Our target is a DUF222 domain-containing protein from Mycobacteriaceae.

Here is the target sequence, which may be just one domain of the protein: MGHDRLQAREAREQQRLENAYLELLKMAERVGQWAQMVYPVAQSGEPPATPLPSLELQADTAALVAAFGTDEVREMAEAWQSVVKQMITAAELVAWEEADPSGRRLSGISQRAIIHQLRPEEKRTRDALGAQVRSELAFGYRSTRVPTGVTRSYTIQPEQGPPTDEST

And here is the starting nanobody, numbered sequentially along the chain like the target: QVQLVESGGGLVQAGGSLRLSCVVSGSVEDDNRRGWYRQAPGKQRELVAAINSFDLTIYVDSVKGRFTISKDNAKKTVYLQMNSLKPEDTADYFCNLGPWFSSKNGVWGQGTQVTVSS

In silico complex, binder last:
Amino acid sequence: MGHDRLQAREAREQQRLENAYLELLKMAERVGQWAQMVYPVAQSGEPPATPLPSLELQADTAALVAAFGTDEVREMAEAWQSVVKQMITAAELVAWEEADPSGRRLSGISQRAIIHQLRPEEKRTRDALGAQVRSELAFGYRSTRVPTGVTRSYTIQPEQGPPTDEST
Amino acid sequence: QVQLVESGGGLVQAGGSLRLSCVVSGSVEDDNRRGWYRQAPGKQRELVAAINSFDLTIYVDSVKGRFTISKDNAKKTVYLQMNSLKPEDTADYFCNLGPWFSSKNGVWGQGTQVTVSS
Repeated sequence: MGHDRLQAREAREQQRLENAYLELLKMAERVGQWAQMVYPVAQSGEPPATPLPSLELQADTAALVAAFGTDEVREMAEAWQSVVKQMITAAELVAWEEADPSGRRLSGISQRAIIHQLRPEEKRTRDALGAQVRSELAFGYRSTRVPTGVTRSYTIQPEQGPPTDEST
Repeated sequence: QVQLVESGGGLVQAGGSLRLSCVVSGSVEDDNRRGWYRQAPGKQRELVAAINSFDLTIYVDSVKGRFTISKDNAKKTVYLQMNSLKPEDTADYFCNLGPWFSSKNGVWGQGTQVTVSS
């Protein structure tokens, strides 16, 4: 009776986490396509044909991750989203500055150069997030235990001490 | 298709305040950039203030601390609160709405005149 209720609750929690992670991976792919193509340093031009997902969709995905993700995924998602926000801000400044007939810069720093500097950081943080998410989907949910004699990777978190228990 | 209607301009004495409004009508993409420009007699139009979808605000140095841009997405309206007005703020003020990340200018309003007397 108590064991069956615990397993049913764990199954529902796993399903919510898996759904949040799938939505996060989809969002990351769309944002990444935009980030790789927005305002290249050597060119003037229009934004890429692949538009940035709306802020509402980005916030919905962030809310799912905040509610159901692990601490590790939440931290990595926040790091990635911080870079994305900086890229969005810089891209808007490019749009304002290049539309200004006076030619006045709004800052002393080229916003196209800032985007160029941020582009590899966006990719690095996105790739790290994706790797963590996929690792957790493959290995990290089933149990707090790893059964003795089972060959498994236990890679969910960077723990400094050795594991003290058998787990599944 | 998209139209912008500015209001709130007028004649005011130096040190006074005005609040400009820009109402957006028609079909508008949810994610866009919005800003206020001004054009004084004999000068080129210049950006005054802008607001992005994350509520990040940008101001030209000459208005920092005196002007505040804000928006109300439910009303499709952008505001410019202008305090401590100076005669050099005298200009036609224009609202602009453009694609979120395009350097091309989008849609302009007809403008509203602000005159600041000494």

Every structure and every effect on binding that we discuss comes from computation, not from experiment.

## Mutant 1: Lys104Ala

For the binder carrying Lys104Ala, predicted association with the target is on par with the starting design. The swap trims a long, positively charged side chain in CDR3 to a methyl group. Neither version settles into a reliable position on the target, so we have no contacts to compare. We keep the starting design.

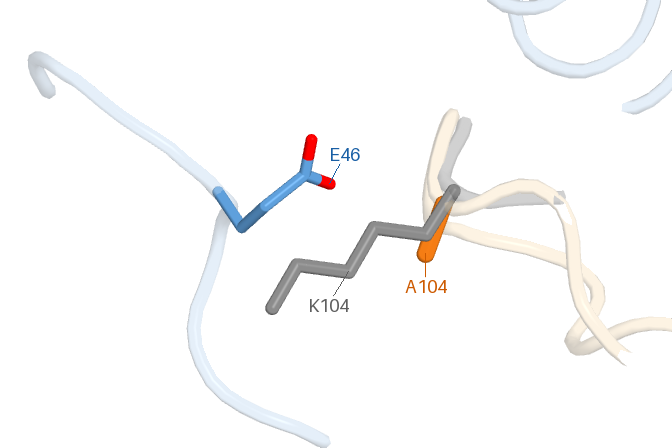
Lys104Ala beside target Glu46, with the old side chain in gray, the new one in orange and the target in blue. Each close-up shows one of several predicted models, with close polar atoms joined by dashes; the text goes by what most predictions agree on, which may be fewer bonds.

## Mutant 2: Ser53Val

The Ser53Val mutant's predicted grip on the target is looser than the starting design's. In CDR2, a small side chain that can hydrogen bond becomes a branched, hydrophobic one. The docking is uncertain before and after, so contacts cannot explain the drop. Serine stays.

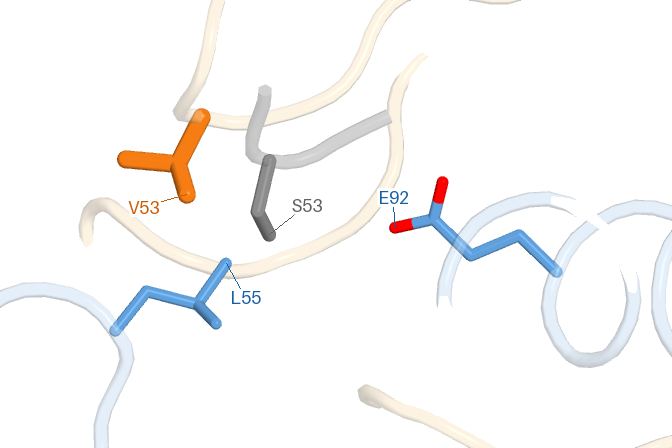
Ser53Val with target Leu55 and Glu92.

## Mutant 3: Ser102Leu

With Ser102Leu in place, computed binding falls. This time we put a larger, greasy side chain in CDR3, and again we get no trustworthy arrangement of the two proteins to tell us why it loses. The starting design remains the best so far.

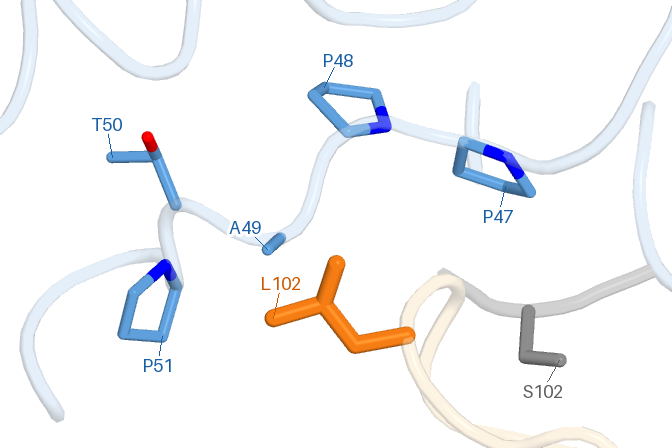
Ser102Leu near target residues Pro47 to Pro51, with the old binder laid onto the new pose.

## Mutant 4: Gly35Pro

The Gly35Pro mutant is predicted to bind more tightly than the best design so far. And now we have a credible complex to look at. The binder's Pro35, at the end of CDR1, rests against Trp96 on a target helix.

Why might that help? Glycine has no side chain and leaves the backbone flexible. Proline restricts the backbone and offers a compact ring that sits well on the flat face of a tryptophan. Either property could contribute. We carry Pro35 forward.

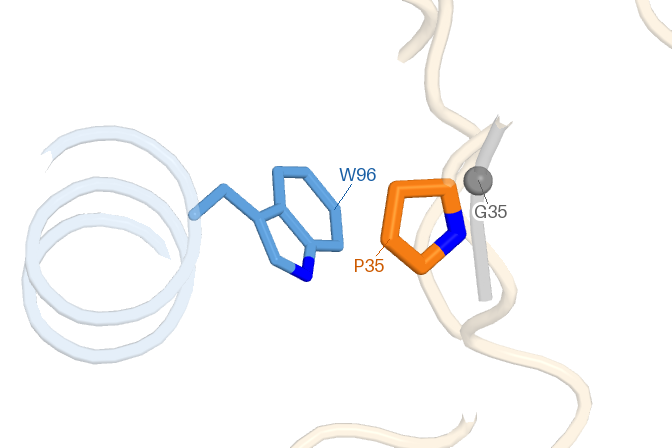
Gly35Pro with target Trp96.

## Mutant 5: Ile51Asp

Ile51Asp is predicted to be strongly unfavorable for binding. The binder's Ile51, in CDR2, only grazes target Trp96, yet with aspartate the docking becomes unreliable. So little contact hardly explains so large a loss. This position usually points into a nanobody's core, and a buried charge may disturb the loop's support. We keep isoleucine.

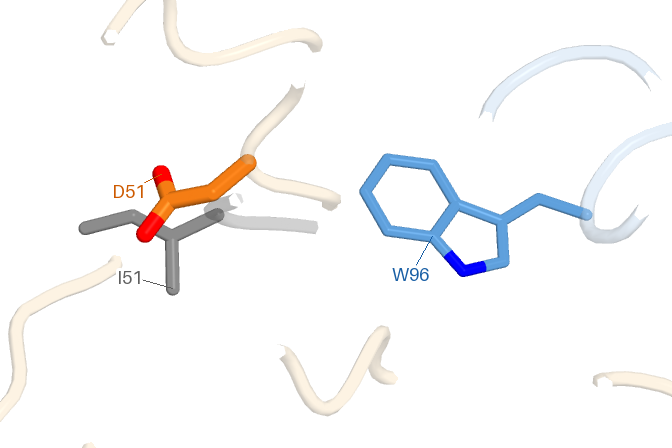
Ile51Asp with target Trp96, the mutant laid onto the earlier design's pose.

## Mutant 6: Pro35Ala/Ser103Gln

For the binder carrying Pro35Ala/Ser103Gln, predicted association is heavily disfavored relative to the best design so far. Beforehand, the binder's Pro35 lies against target Trp96, while Ser103 in CDR3 has no lasting partner. Afterward, there is no dependable complex. Losing the proline ring is the natural suspect, but the longer glutamine arrives with it, and we cannot separate the two. Both swaps are dropped.

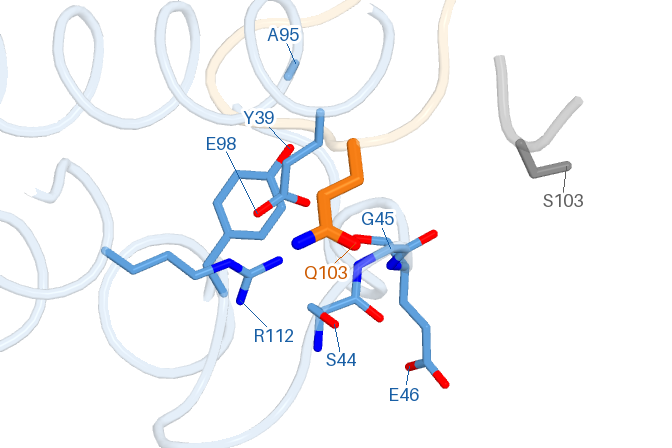
Ser103Gln with target Tyr39, Ser44, Gly45, Glu46, Ala95, Glu98 and Arg112, the mutant laid onto the earlier design's pose.

## Mutant 7: Ser53Pro

The Ser53Pro mutant's modelled grip is looser than before. The binder's Ser53 sits against target Leu55, and with proline there the placement becomes uncertain. Proline removes both the hydroxyl and the backbone NH, and it may force a shape on CDR2 that fits poorly. We stay with serine.

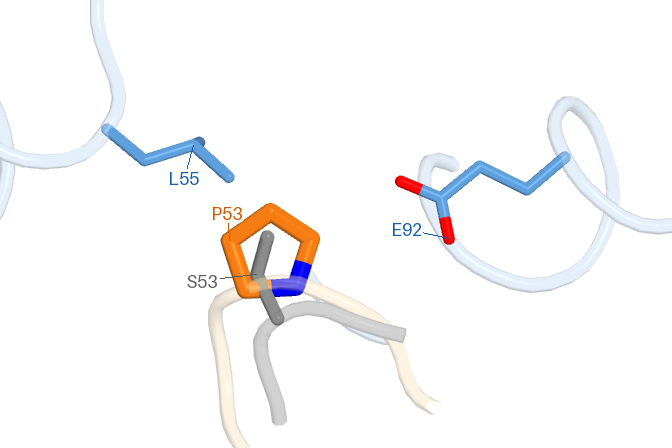
Ser53Pro with target Leu55 and Glu92.

## Mutant 8: Asn52Leu

With Asn52Leu in place, predicted binding falls. Look at what the binder's Asn52 does in CDR2: it hydrogen bonds to target Thr89 and Glu92, and lies against Glu92 and Trp96. Leucine is similar in size but cannot make those bonds, and the mutant has no clear docking position. Plausibly, a purely hydrophobic group is a poor neighbor for this polar stretch of helix. Asparagine stays.

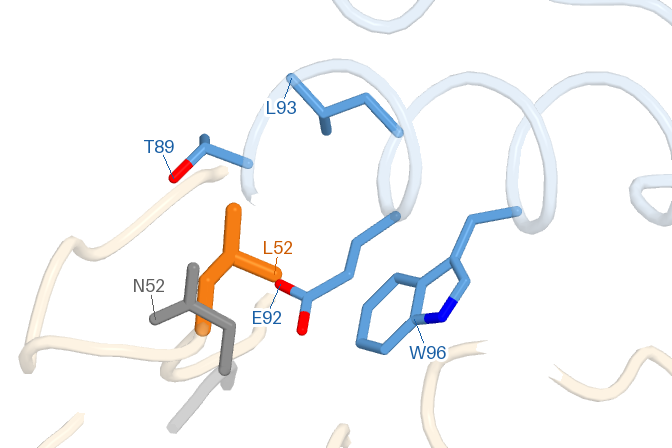
Asn52Leu with target Thr89, Glu92, Leu93 and Trp96.

## Mutant 9: Asp30Glu/Asn52Thr

The Asp30Glu/Asn52Thr mutant is expected to bind about as tightly as the best design so far. In CDR1, the binder's Asp30 lies near target Glu56, negative beside negative, whereas Glu30 has no persistent contact. The binder's Thr52 still touches target Trp96 but lacks asparagine's hydrogen bonds to Thr89 and Glu92.

The neighbors shift too. The binder's Ser53 now hydrogen bonds to target Glu92 through both backbone and side chain, while its Arg33 loses a salt bridge to that glutamate. Gains and losses may simply cancel. We adopt neither swap.

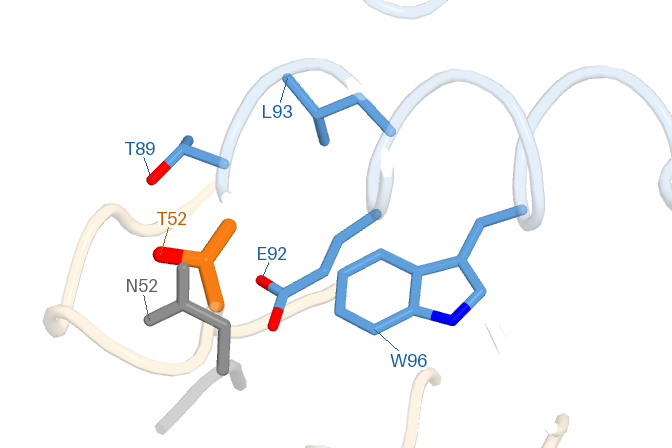
Asn52Thr with target Thr89, Glu92, Leu93 and Trp96.

## Mutant 10: Ile58Phe

Ile58Phe is predicted to be strongly favorable for binding. The binder's Ile58, in CDR2, already touches target Leu93 and Leu106. Phenylalanine keeps those contacts and reaches Trp96 as well. A broad aromatic ring probably covers this hydrophobic patch, where helix and loop meet, more fully than isoleucine can.

Elsewhere, the binder's framework Leu47 gains contact with target Glu97, its Ser53 hydrogen bonds to Glu92, and its Asp30 is no longer close to the like charge of Glu56. The whole interface seems to reseat. Phe58 joins Pro35 in the best design so far.

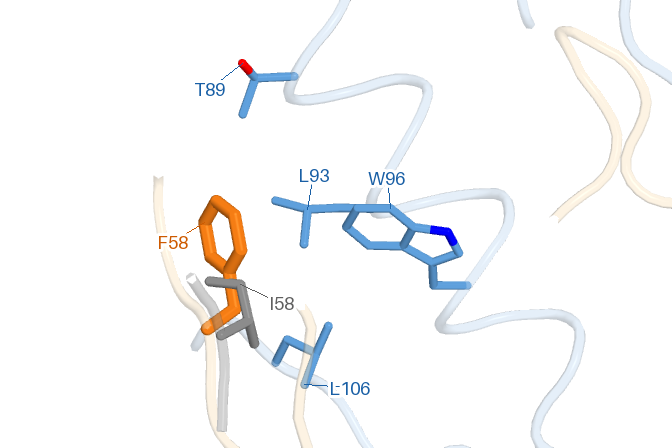
Ile58Phe with target Thr89, Leu93, Trp96 and Leu106.

## Mutant 11: Arg33Ile/Ser53Lys

For the binder carrying Arg33Ile/Ser53Lys, computed association is strongly disfavored relative to the best design so far. The binder's Arg33, in CDR1, lies against target Glu92 and Trp96 and forms a salt bridge with Glu92, which also takes a hydrogen bond from Ser53. So we disturb two partners of one glutamate. You might expect lysine to supply the missing charge, but no reliable complex emerges. We cannot say which swap costs more, and we keep neither.

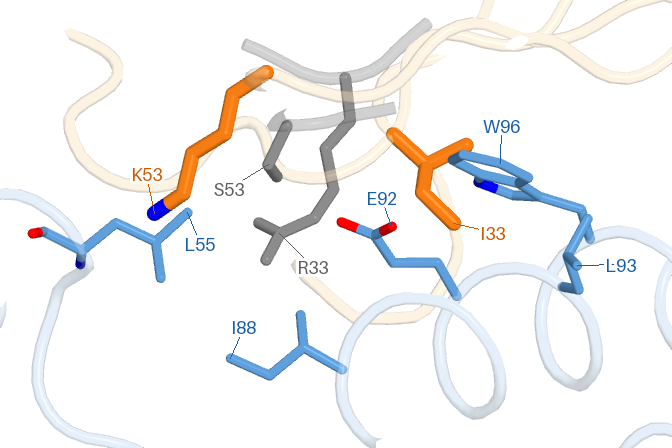
Arg33Ile/Ser53Lys with target Leu55, Ile88, Glu92, Leu93 and Trp96, the mutant laid onto the earlier design's pose.

## Mutant 12: Lys104Ala

The Lys104Ala mutant, now built on Pro35 and Phe58, has a far looser predicted grip than before. Here the binder's Lys104 lies against Glu46 in a target loop and forms a salt bridge with it. Alanine makes no lasting contact. The binder's Trp100 picks up target Val38 and Tyr39, but its Asp30 is back near the negative Glu56.

Remember that this same swap makes no real difference in the starting design. The lysine apparently matters once the binder sits where it can use it. We keep it.

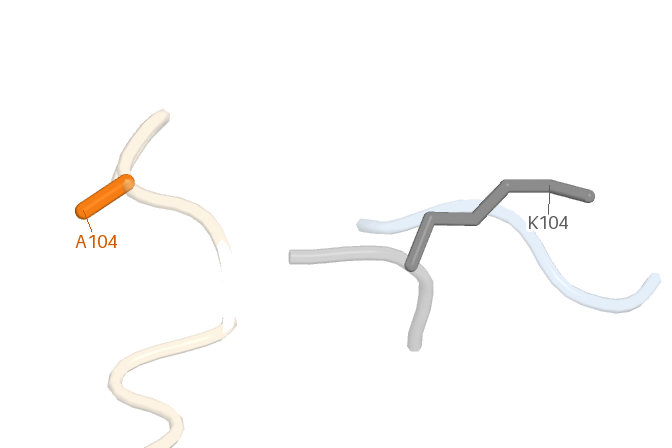
Lys104Ala with the old binder laid onto the new pose, and no target residue close enough to draw.

## Mutant 13: Pro35Phe

With Pro35Phe in place, predicted binding falls sharply. We give up the binder's proline against target Trp96, and the docking loses its definition. An aromatic ring can be a good partner for tryptophan, but this one may be too large for the space, and it also releases proline's hold on the backbone. Proline stays.

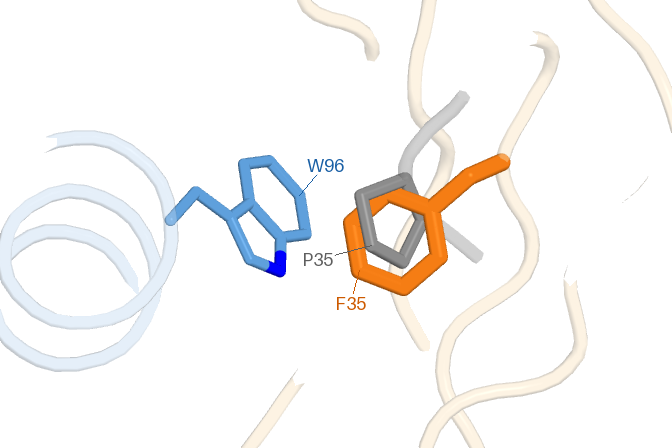
Pro35Phe with target Trp96.

## Mutant 14: Ser103Ala

The Ser103Ala mutant is predicted to bind about as tightly as the best design so far. The binder's serine has no regular partner at this stage, and alanine only brushes target Pro47. The hydroxyl seems to contribute little here. With nothing gained, we retain serine.

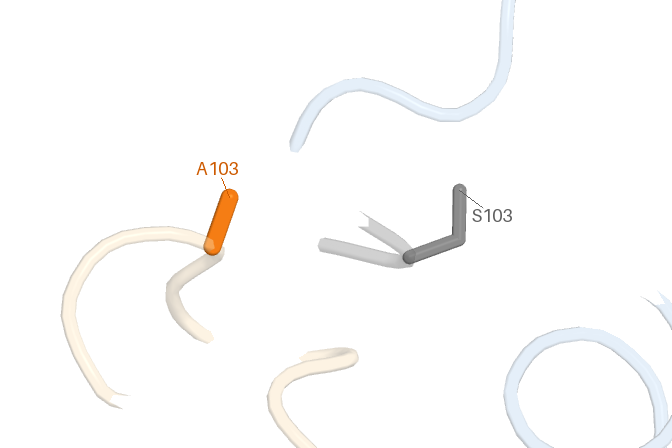
Ser103Ala with the old binder laid onto the new pose, and no target residue near enough to show.

## Mutant 15: Pro35Tyr

Pro35Tyr is computed to be highly unfavorable for binding. Once more we remove the proline that meets target Trp96, and once more the binder has no convincing placement. Tyrosine fares like phenylalanine, while glycine, and alanine in a double swap, also trail proline. That suggests a need for proline's particular shape or rigidity, so we keep it.

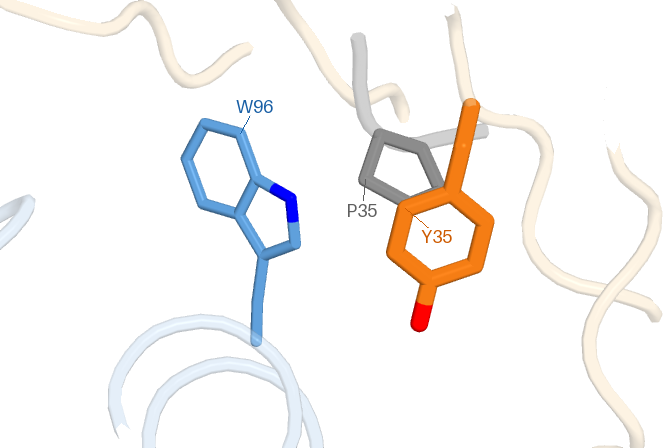
Pro35Tyr with target Trp96.

## Mutant 16: Phe54Pro

For the binder carrying Phe54Pro, predicted association is greatly disfavored relative to the best design so far. The binder's Phe54, in CDR2, lies against target Leu55, Lys85 and Ile88, all on helices. Those side chains, including the lysine's hydrocarbon stem, suit an aromatic ring. Proline probably cannot span them and may distort the loop, and the docking becomes doubtful. Phenylalanine stays.

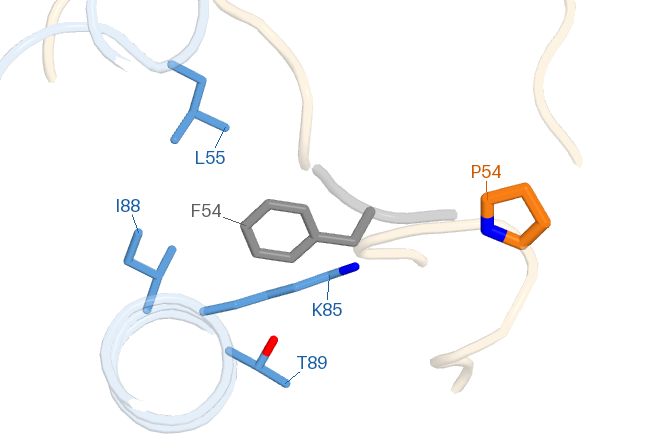
Phe54Pro with target Leu55, Lys85, Ile88 and Thr89, the mutant laid onto the earlier design's pose.

## Mutant 17: Ser53Val/Gly98Leu

The Ser53Val/Gly98Leu mutant's predicted grip is tighter than before. The binder's Val53 gives up serine's side-chain hydrogen bond to target Glu92, but bonds to it through the backbone and nestles against Leu55 and Glu92. In CDR3, where Gly98 has no stable contact, Leu98 meets target Ala95, Trp96 and Ala99.

Around them, the binder's Phe101 gains contact with target Ala91 and a backbone hydrogen bond to Tyr39. Its Phe58 trades Trp96 for Thr89, and its Arg33 stops packing against Glu92.

Added hydrophobic contact is a plausible explanation, but neither swap can take the credit alone. Valine by itself loses in the starting design, so it may need this setting, or leucine may outweigh its cost. We carry both forward.

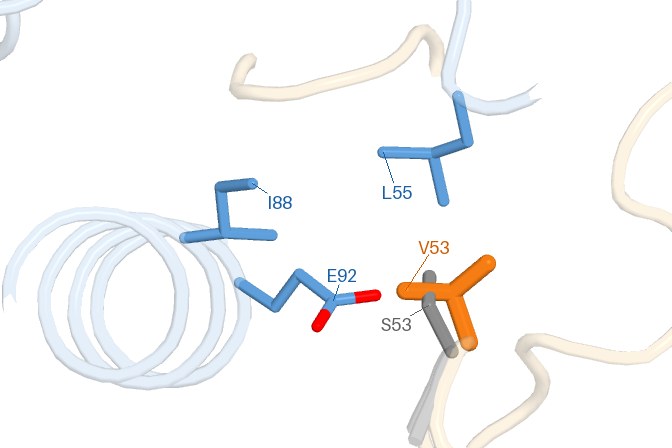
Ser53Val with target Leu55, Ile88 and Glu92.

## What this target wants

Our best design overall is Gly35Pro/Ser53Val/Ile58Phe/Gly98Leu, with a confidently modelled interface and far better predicted binding than the start.

Here is its sequence: QVQLVESGGGLVQAGGSLRLSCVVSGSVEDDNRRPWYRQAPGKQRELVAAINVFDLTFYVDSVKGRFTISKDNAKKTVYLQMNSLKPEDTADYFCNLLPWFSSKNGVWGQGTQVTVSS

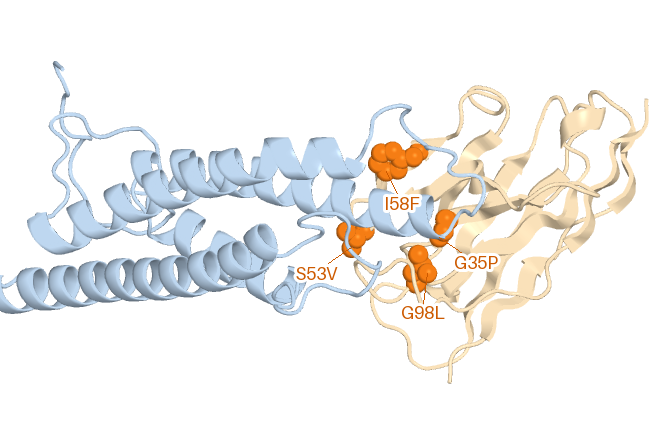
The whole final complex, with the target in pale blue, the binder in pale orange and the side chains that differ from the start as orange spheres.

The predictions favor a binder that surrounds target Trp96 with closely fitting side chains: proline at 35 and, in the final design, Leu47, Ala50 and Leu98. They favor aromatic rings on either side, with the binder's Phe58 on target Thr89, Leu93 and Leu106, and its Phe54 on Leu55, Lys85 and Ile88. Between these, target Thr89 and Glu92 suit hydrogen-bonding partners, supplied by the binder's Asn52 and, for Glu92, the backbone of Val53.

In CDR3, the binder's Trp100 and Phe101 cover hydrophobic surface around target Leu52, though we have not varied them. The predictions also favor lysine at 104, which pairs with target Glu46 earlier and ends up hydrogen bonding to the backbone of Ser44. The framework contributes too, including an untested salt bridge from the binder's Glu46 to target Arg104.

What do the predictions tell us to avoid? On the binder, bulky aromatics at 35, aspartate at 51, leucine at 52, proline at 53 or 54, and replacing Arg33 and Ser53 together with isoleucine and lysine. And they caution against writing off a position before the binder has a settled place on the target.